# A nanobody against a STAS-like domain

The starting design is a nanobody whose binding loops and framework lie across a largely helical face of its target, a STAS-like domain-containing protein from Gammaproteobacteria. All structures and binding outcomes here come from computer prediction, with none measured.

Target: MNTIKVFELSGKNAVSIQGGRKLHEKIKDDLLAGRSVELDFEGVKIFASPFFNSSIGVFIKDIPIQTLMQRLEVKNLEQNGKELLNHVIDNAIRYYKSEGSIKNAFDEDPSEH

Starting design: QVQLQESGGGLVQPGGSLRLSCAASGTTEDLYLLGWYRQAPGKERELVASINTRGETFYAESVEGRFTISRDNVKNTLYLQMNSLKPEDTAMYYCRDKFLESWGQGTQVTVSS

The two are predicted to dock like this:
Amino acid sequence: MNTIKVFELSGKNAVSIQGGRKLHEKIKDDLLAGRSVELDFEGVKIFASPFFNSSIGVFIKDIPIQTLMQRLEVKNLEQNGKELLNHVIDNAIRYYKSEGSIKNAFDEDPSEH
Amino acid sequence: QVQLQESGGGLVQPGGSLRLSCAASGTTEDLYLLGWYRQAPGKERELVASINTRGETFYAESVEGRFTISRDNVKNTLYLQMNSLKPEDTAMYYCRDKFLESWGQGTQVTVSS
Repeated sequence: MNTIKVFELSGKNAVSIQGGRKLHEKIKDDLLAGRSVELDFEGVKIFASPFFNSSIGVFIKDIPIQTLMQRLEVKNLEQNGKELLNHVIDNAIRYYKSEGSIKNAFDEDPSEH
Repeated sequence: QVQLQESGGGLVQPGGSLRLSCAASGTTEDLYLLGWYRQAPGKERELVASINTRGETFYAESVEGRFTISRDNVKNTLYLQMNSLKPEDTAMYYCRDKFLESWGQGTQVTVSS
């Protein structure tokens, strides 16, 4: 299992889209291949939705939530960070599930009514 | 903080049934990614079943058709009904919300002829 020290990427403030994208690029190949990843938030103190959405939330577009539940572990994340991450993931599920449902509904021949 | 406590494990014969319970010590309204996991000796923990706040469920292929996850929002309790148990189901079973909870002690299920 590959462990990523998030502090080494973001410092104490895990808040920016750019920081989140750097983390995403670090872990995406492992998660897409079904390998386990652990994120260590030791030393990270400030969290914001743009970071979590660009690092983790965007995976919902490409992989089932069960893959994140199975393969992504998080440690040393403070309670407010855990709560924020959980909300970000739930919102991403709703967003990308809705987008997928719309596409599936339009895969049929639209010329037939 | 929400704490989850597993119970209901035991020793059963192949083909038998058990019902695992997971009691929450606080509100479960922030528990969007509830699941049951198991870990057999010498193996990684694996996601067995999950349920979201809308009642949508997922099952690992190895247990589909035999296990049923459910939640009771009034009692703040997660259940795993395990039927047609096999020796391969022998493991420590854990309930967990993916990003809000650390791992608990678990409840042992042993299926032995």

Numbering runs sequentially along each chain, without an antibody scheme. The binder's Leu33 and Phe99 cover hydrophobic target residues, including Met69 and Ile89. Its Arg96 and Lys98 form salt bridges with target Glu73, and its Glu56 pairs with target Lys97. Each variant is made from, and compared with, the working design, meaning the best so far.

## The CDR1 and CDR3 loops

What happens with glutamate in place of the binder's Gly35 and leucine in place of Phe99? The variant ranks far worse, with no reliable binding pose. Gly35 had only grazed target Met69, while Phe99 lay against target Val74, Leu85 and Ile89. A charge near methionine or the lost ring could be responsible; the pair does not separate them.

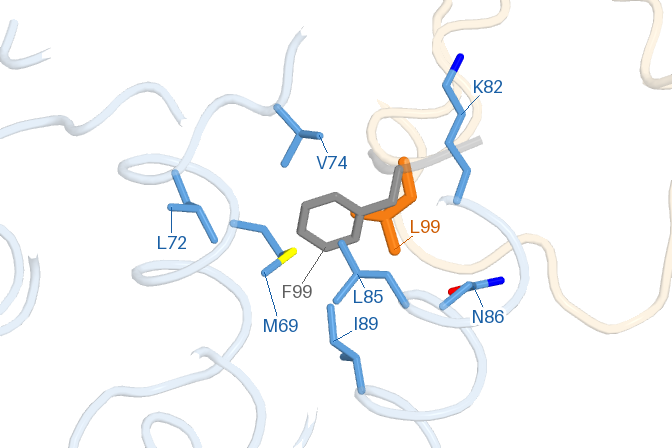
Leucine in place of Phe99 near target Val74, Leu85 and Ile89, with the old side chain gray, the new one orange and target residues blue. Only one of the repeated predictions is pictured each time, with dashes for its possible hydrogen bonds; some don't hold up in repeat predictions, and the text doesn't count them.

Can the binder's CDR3 take glutamate in place of Arg96? The edit is predicted to destabilize the complex, and the pose becomes uncertain. Arginine paired with target Glu73, so reversing the charge probably trades attraction for repulsion.

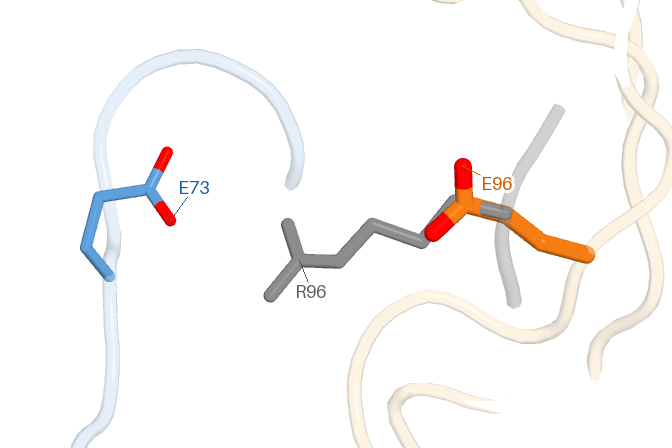
Glutamate in place of Arg96, with target Glu73.

What about phenylalanine in place of the binder's Leu33, with methionine in place of Leu100? The modelled interface improves, and both edits enter the working design. The ring keeps leucine's contacts with target Ile65, Met69 and Ile89 and adds Asn86, Asp90 and Ile93. Met100 rests on target Lys82, Glu83 and Asn86, where leucine had no consistent partner. Binder Arg54 also gains a salt bridge to target Asp90. Broader packing may explain the gain, though neither edit can be credited alone.

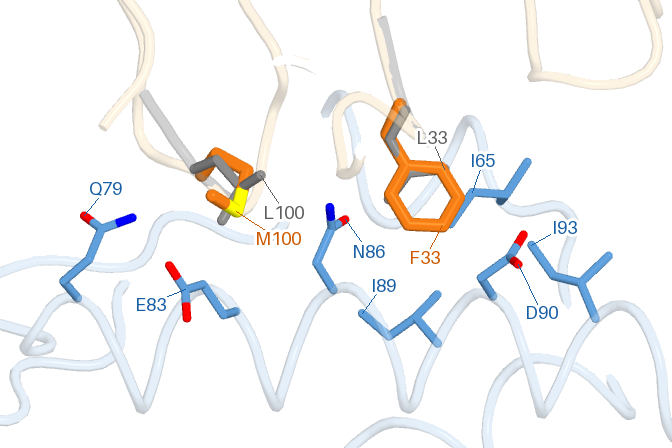
Phenylalanine in place of Leu33 and methionine in place of Leu100, near target Ile65, Glu83, Asn86 and Ile89.

How does tryptophan fare in place of the binder's Lys98? It is predicted to stabilize the complex and is carried forward. Lysine touched target Met69, hydrogen-bonded to the backbone of Met69 and Leu72, and paired with Glu73. Tryptophan gives up the salt bridge but retains a bond to Leu72 and nestles among Ile65, Leu68, Met69, Leu72 and Ile89. Covering this hydrophobic patch with a broad ring apparently outweighs the lost charge pair.

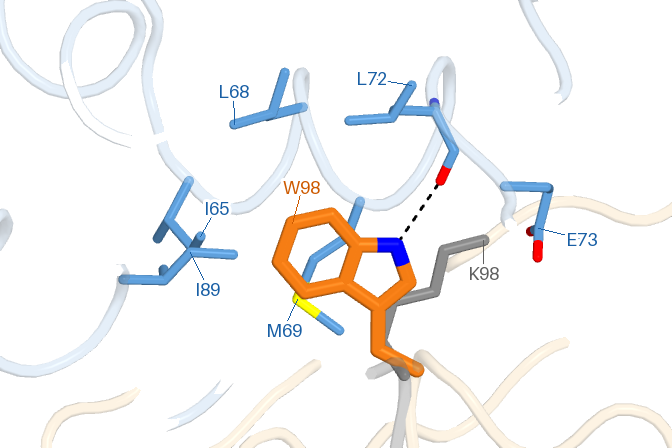
Tryptophan in place of Lys98, among target Ile65, Leu68, Met69, Leu72, Glu73 and Ile89.

## Where CDR2 joins the other loops

What follows from tyrosine in place of the binder's Phe33 and methionine in place of Phe58? The ranking is essentially unchanged, and neither edit is kept. Tyr33 preserves the ring's contacts except with target Asp90, and its hydroxyl finds no hydrogen bond to the target. Met58 meets target Ile65 and Gln66, as phenylalanine did.

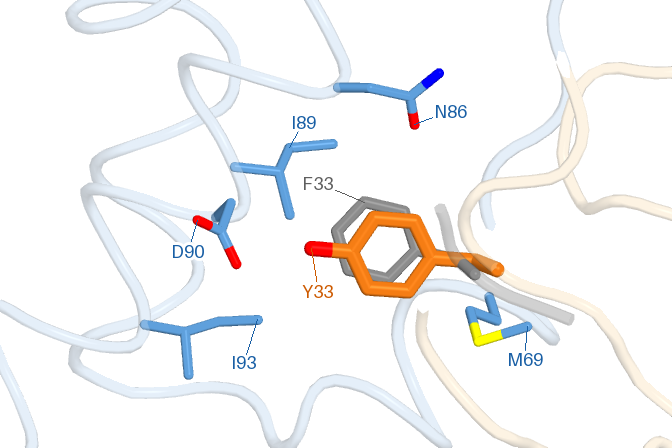
Tyrosine in place of Phe33, beside target Met69, Asn86, Ile89, Asp90 and Ile93.

And histidine in place of the binder's Tyr32, with glycine in place of Arg96? The modelled interface deteriorates sharply. Histidine stays against target Asn86 and adds a hydrogen bond to Asp90, but glycine cannot pair with Glu73, and binder Arg54 loses its bridge to Asp90. The missing salt bridges are plausible causes, although the histidine may contribute.

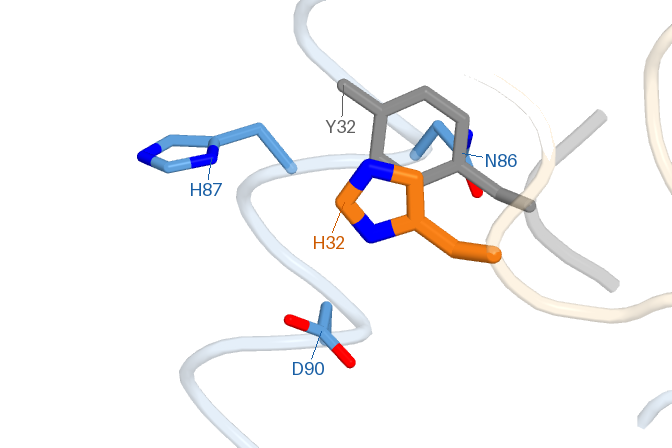
Histidine in place of Tyr32, near target Asn86, His87 and Asp90.

What comes of methionine in place of the binder's Phe33 and glycine in place of Arg54? This variant ranks better and becomes the working design. Methionine touches only target Ile65 and Met69, leaving the ring's contacts along Asn86 to Ile93. Glycine forfeits the bridge to target Asp90 but also removes a positive charge pressed against target Arg94. Relief of that repulsion may help, as may new packing of binder Asp30 on target Gln79 and binder Tyr32 on target Lys82. Neither edit's share is known.

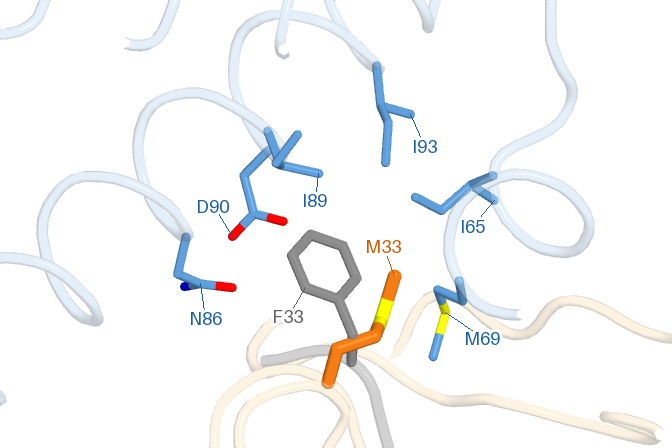
Methionine in place of Phe33, near target Ile65, Met69, Asn86 and Ile89.

What if the binder has arginine in place of Glu56 and valine in place of Trp98? The complex is predicted to be greatly destabilized, and no dependable pose emerges. Arginine puts a like charge where glutamate paired with target Lys97, while valine is probably too short to cover the patch around target Leu68 and Leu72. Either could account for the loss.

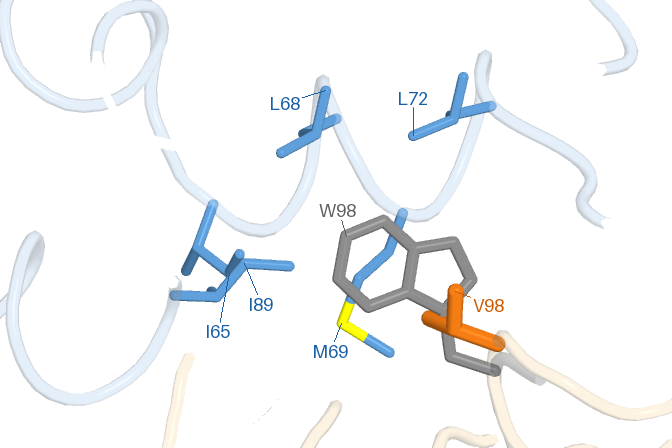
Valine in place of Trp98, with target Ile65, Leu68, Met69, Leu72 and Ile89.

Does the binder's CDR2 accept tyrosine in place of Phe58? The variant ranks worse. The ring still meets target Ile65 and Gln66, but its contact with Ile93 and a backbone hydrogen bond to Gln66 disappear. The added hydroxyl may keep it from settling into these partly hydrophobic surroundings.

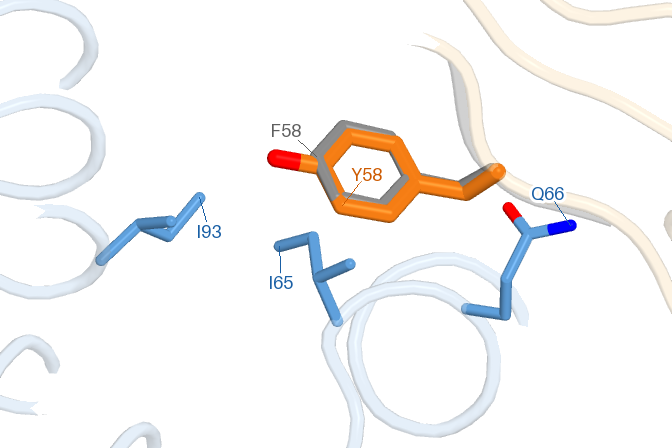
Tyrosine in place of Phe58, beside target Ile65, Gln66 and Ile93.

## The central patch and its rim

What does leucine in place of the binder's Phe99 do alone? The modelled interface holds about level, so phenylalanine stays. Leucine keeps target Val74, Lys82 and Leu85 and loses Asn86. The pose shifts, taking binder Tyr32 from target Gln79, Lys82 and Glu83 toward Asp90. A ring seems dispensable here, which casts suspicion on Glu35 in the first variant, although the surrounding design has since changed.

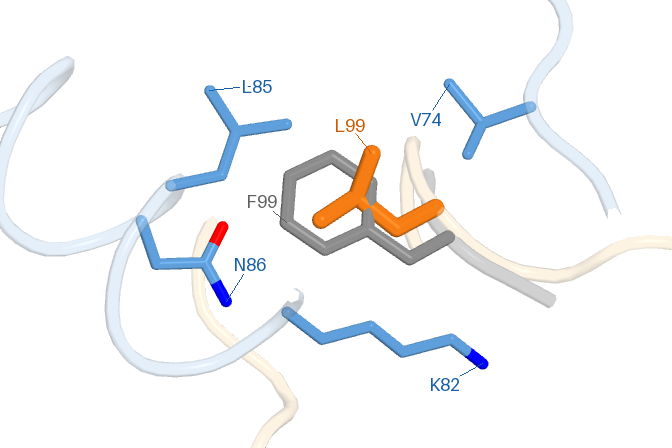
Leucine in place of Phe99, against target Val74, Lys82, Leu85 and Asn86.

How about threonine in place of the binder's Asp30, with leucine in place of Phe58? A large destabilization is predicted. Threonine merely brushes target Gln79, where aspartate packed and hydrogen-bonded. Leucine holds target Ile65 but loses Gln66 and Ile93, and the bonds from binder Arg45 to target Gln70 and binder Ser50 to target Gln66 go too. The loosening appears to spread beyond the edited positions.

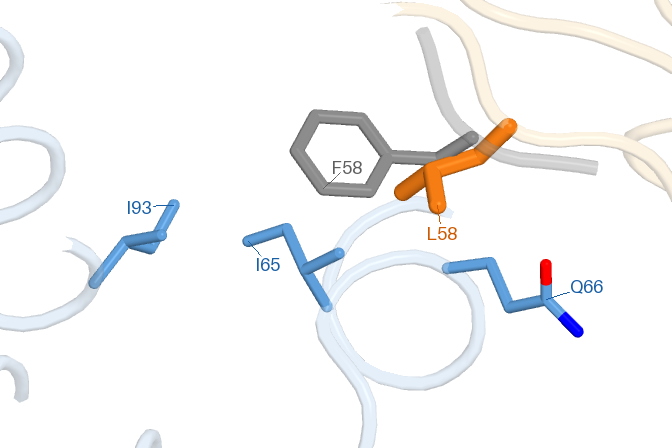
Leucine in place of Phe58, near target Ile65, Gln66 and Ile93.

Can tyrosine serve in place of the binder's Arg96? It ranks far worse, and the binder's placement becomes unreliable. Tyrosine is large but uncharged, so it cannot form the salt bridge with target Glu73. Together with the glutamate and glycine variants, this suggests that positive charge matters here.

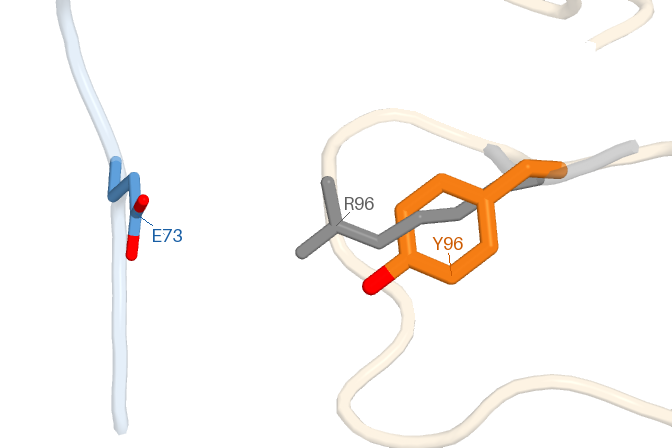
Tyrosine in place of Arg96, with target Glu73.

What happens with methionine in place of the binder's Trp98 and serine in place of Glu101? The modelled interface deteriorates greatly, and the pose moves. Of tryptophan's hydrophobic partners, methionine keeps only target Ile65, and the bond to Leu72 vanishes. Glutamate lay against target Lys75 and bonded to the backbone of Asn76; serine bonds to that of Val74 instead. Poorer coverage of the patch is a likely factor, though the edits are not separated.

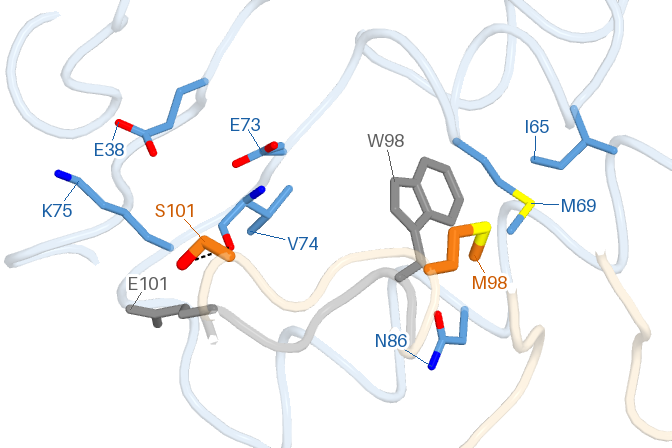
Methionine in place of Trp98 and serine in place of Glu101, near target Ile65, Met69, Val74 and Lys75.

## The helix from Gln79 to Asp90

How does the binder's CDR1 respond to arginine in place of Tyr32? The edit is predicted to destabilize the complex severely. Tyrosine hydrogen-bonded to target Gln79 and lay along Lys82, Glu83 and Asn86. Arginine keeps only Asn86 and forms a salt bridge with Asp90, which apparently cannot replace the ring's fit along the helix.

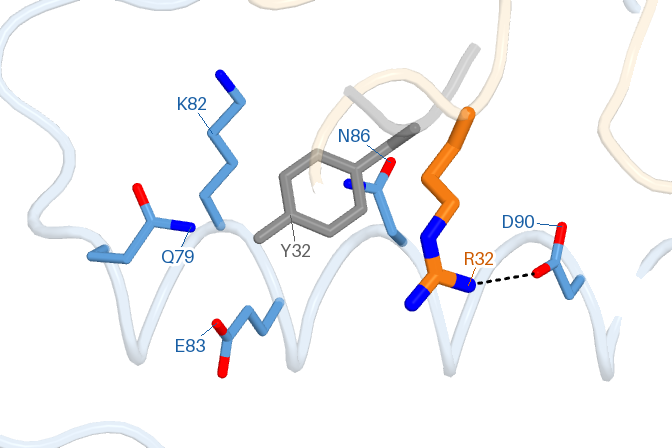
Arginine in place of Tyr32, near target Gln79, Lys82, Glu83, Asn86 and Asp90.

What about threonine in place of the binder's Phe99? This variant ranks worse. Threonine touches target Lys82 and makes a backbone hydrogen bond with it, but abandons Val74, Leu85 and Asn86. The pose shifts, as it did with leucine. Since leucine kept Val74 and Leu85 and held its rank, hydrophobic reach is probably the difference.

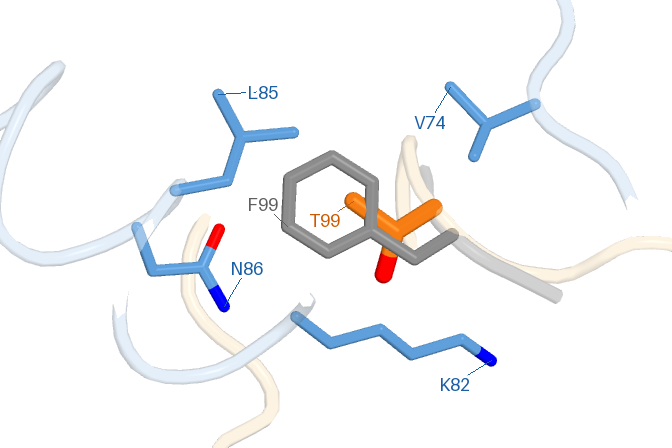
Threonine in place of Phe99, with target Val74, Lys82, Leu85 and Asn86.

What does asparagine do in place of the binder's Asp30? Predicted stability is about the same, and aspartate is retained. Asparagine loses the hydrogen bond to target Gln79 and hardly reaches it, so that contact seems minor. By inference, Leu58 may have been the costlier edit in the earlier pair with Thr30.

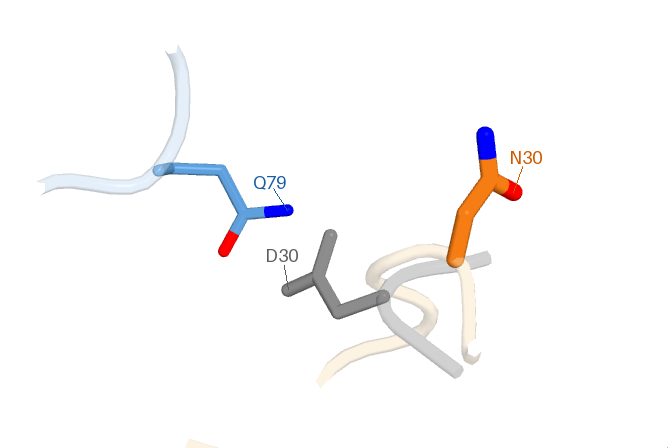
Asparagine in place of Asp30, beside target Gln79.

And tryptophan in place of the binder's Tyr32, with methionine in place of Tyr59? The modelled interface deteriorates. Tryptophan keeps target Asn86 but trades Gln79, Lys82 and Glu83 for Ile89 and Asp90, hydrogen-bonding to the latter. Met59 loses tyrosine's faint touch on target Gln66. The relocated ring recalls Arg32 and may be the cause, though Met59 cannot be excluded.

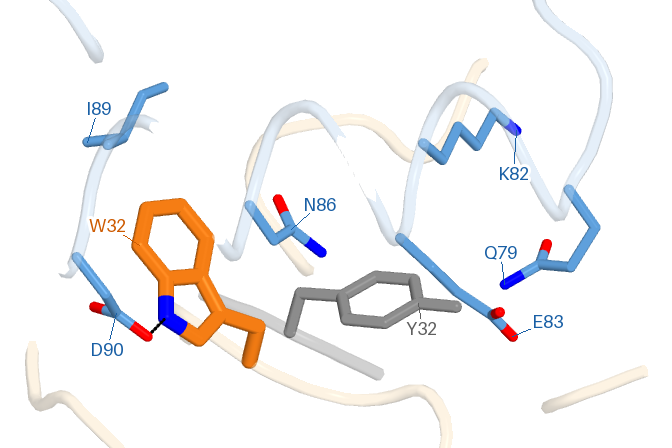
Tryptophan in place of Tyr32, along target Gln79, Lys82, Glu83, Asn86, Ile89 and Asp90.

## What this target wants from a binder

The best design overall carries Met33, Gly54, Trp98 and Met100. It ranks far better than the start, with a confidently predicted interface.

Final design: QVQLQESGGGLVQPGGSLRLSCAASGTTEDLYMLGWYRQAPGKERELVASINTGGETFYAESVEGRFTISRDNVKNTLYLQMNSLKPEDTAMYYCRDWFMESWGQGTQVTVSS

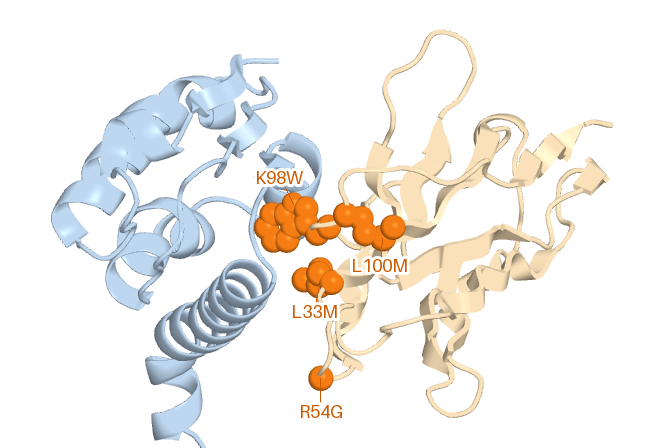
The final complex, with the target pale blue, the binder pale orange and side chains that differ from the start as orange spheres.

The predictions favor a broad aromatic side chain at binder position 98, covering target Ile65, Leu68, Met69, Leu72 and Ile89. Position 99 needs enough hydrophobic reach for target Val74 and Leu85, which phenylalanine or leucine supplies. They also favor arginine at 96 facing target Glu73, tyrosine at 32 along target Gln79 to Asn86, and phenylalanine at 58 against target Ile65 and Gln66.

Support for the binder's Met33, Gly54 and Met100, and for keeping Gly35, Glu56 and Glu101, comes only from paired edits. Position 30 looks more forgiving.

The modelled results argue against removing the positive charge at 96, shrinking 98, putting a small polar residue at 99, or adding a hydroxyl to Phe58. They also caution against replacing Tyr32 to reach target Asp90: every replacement makes that bond, yet each variant ranks worse.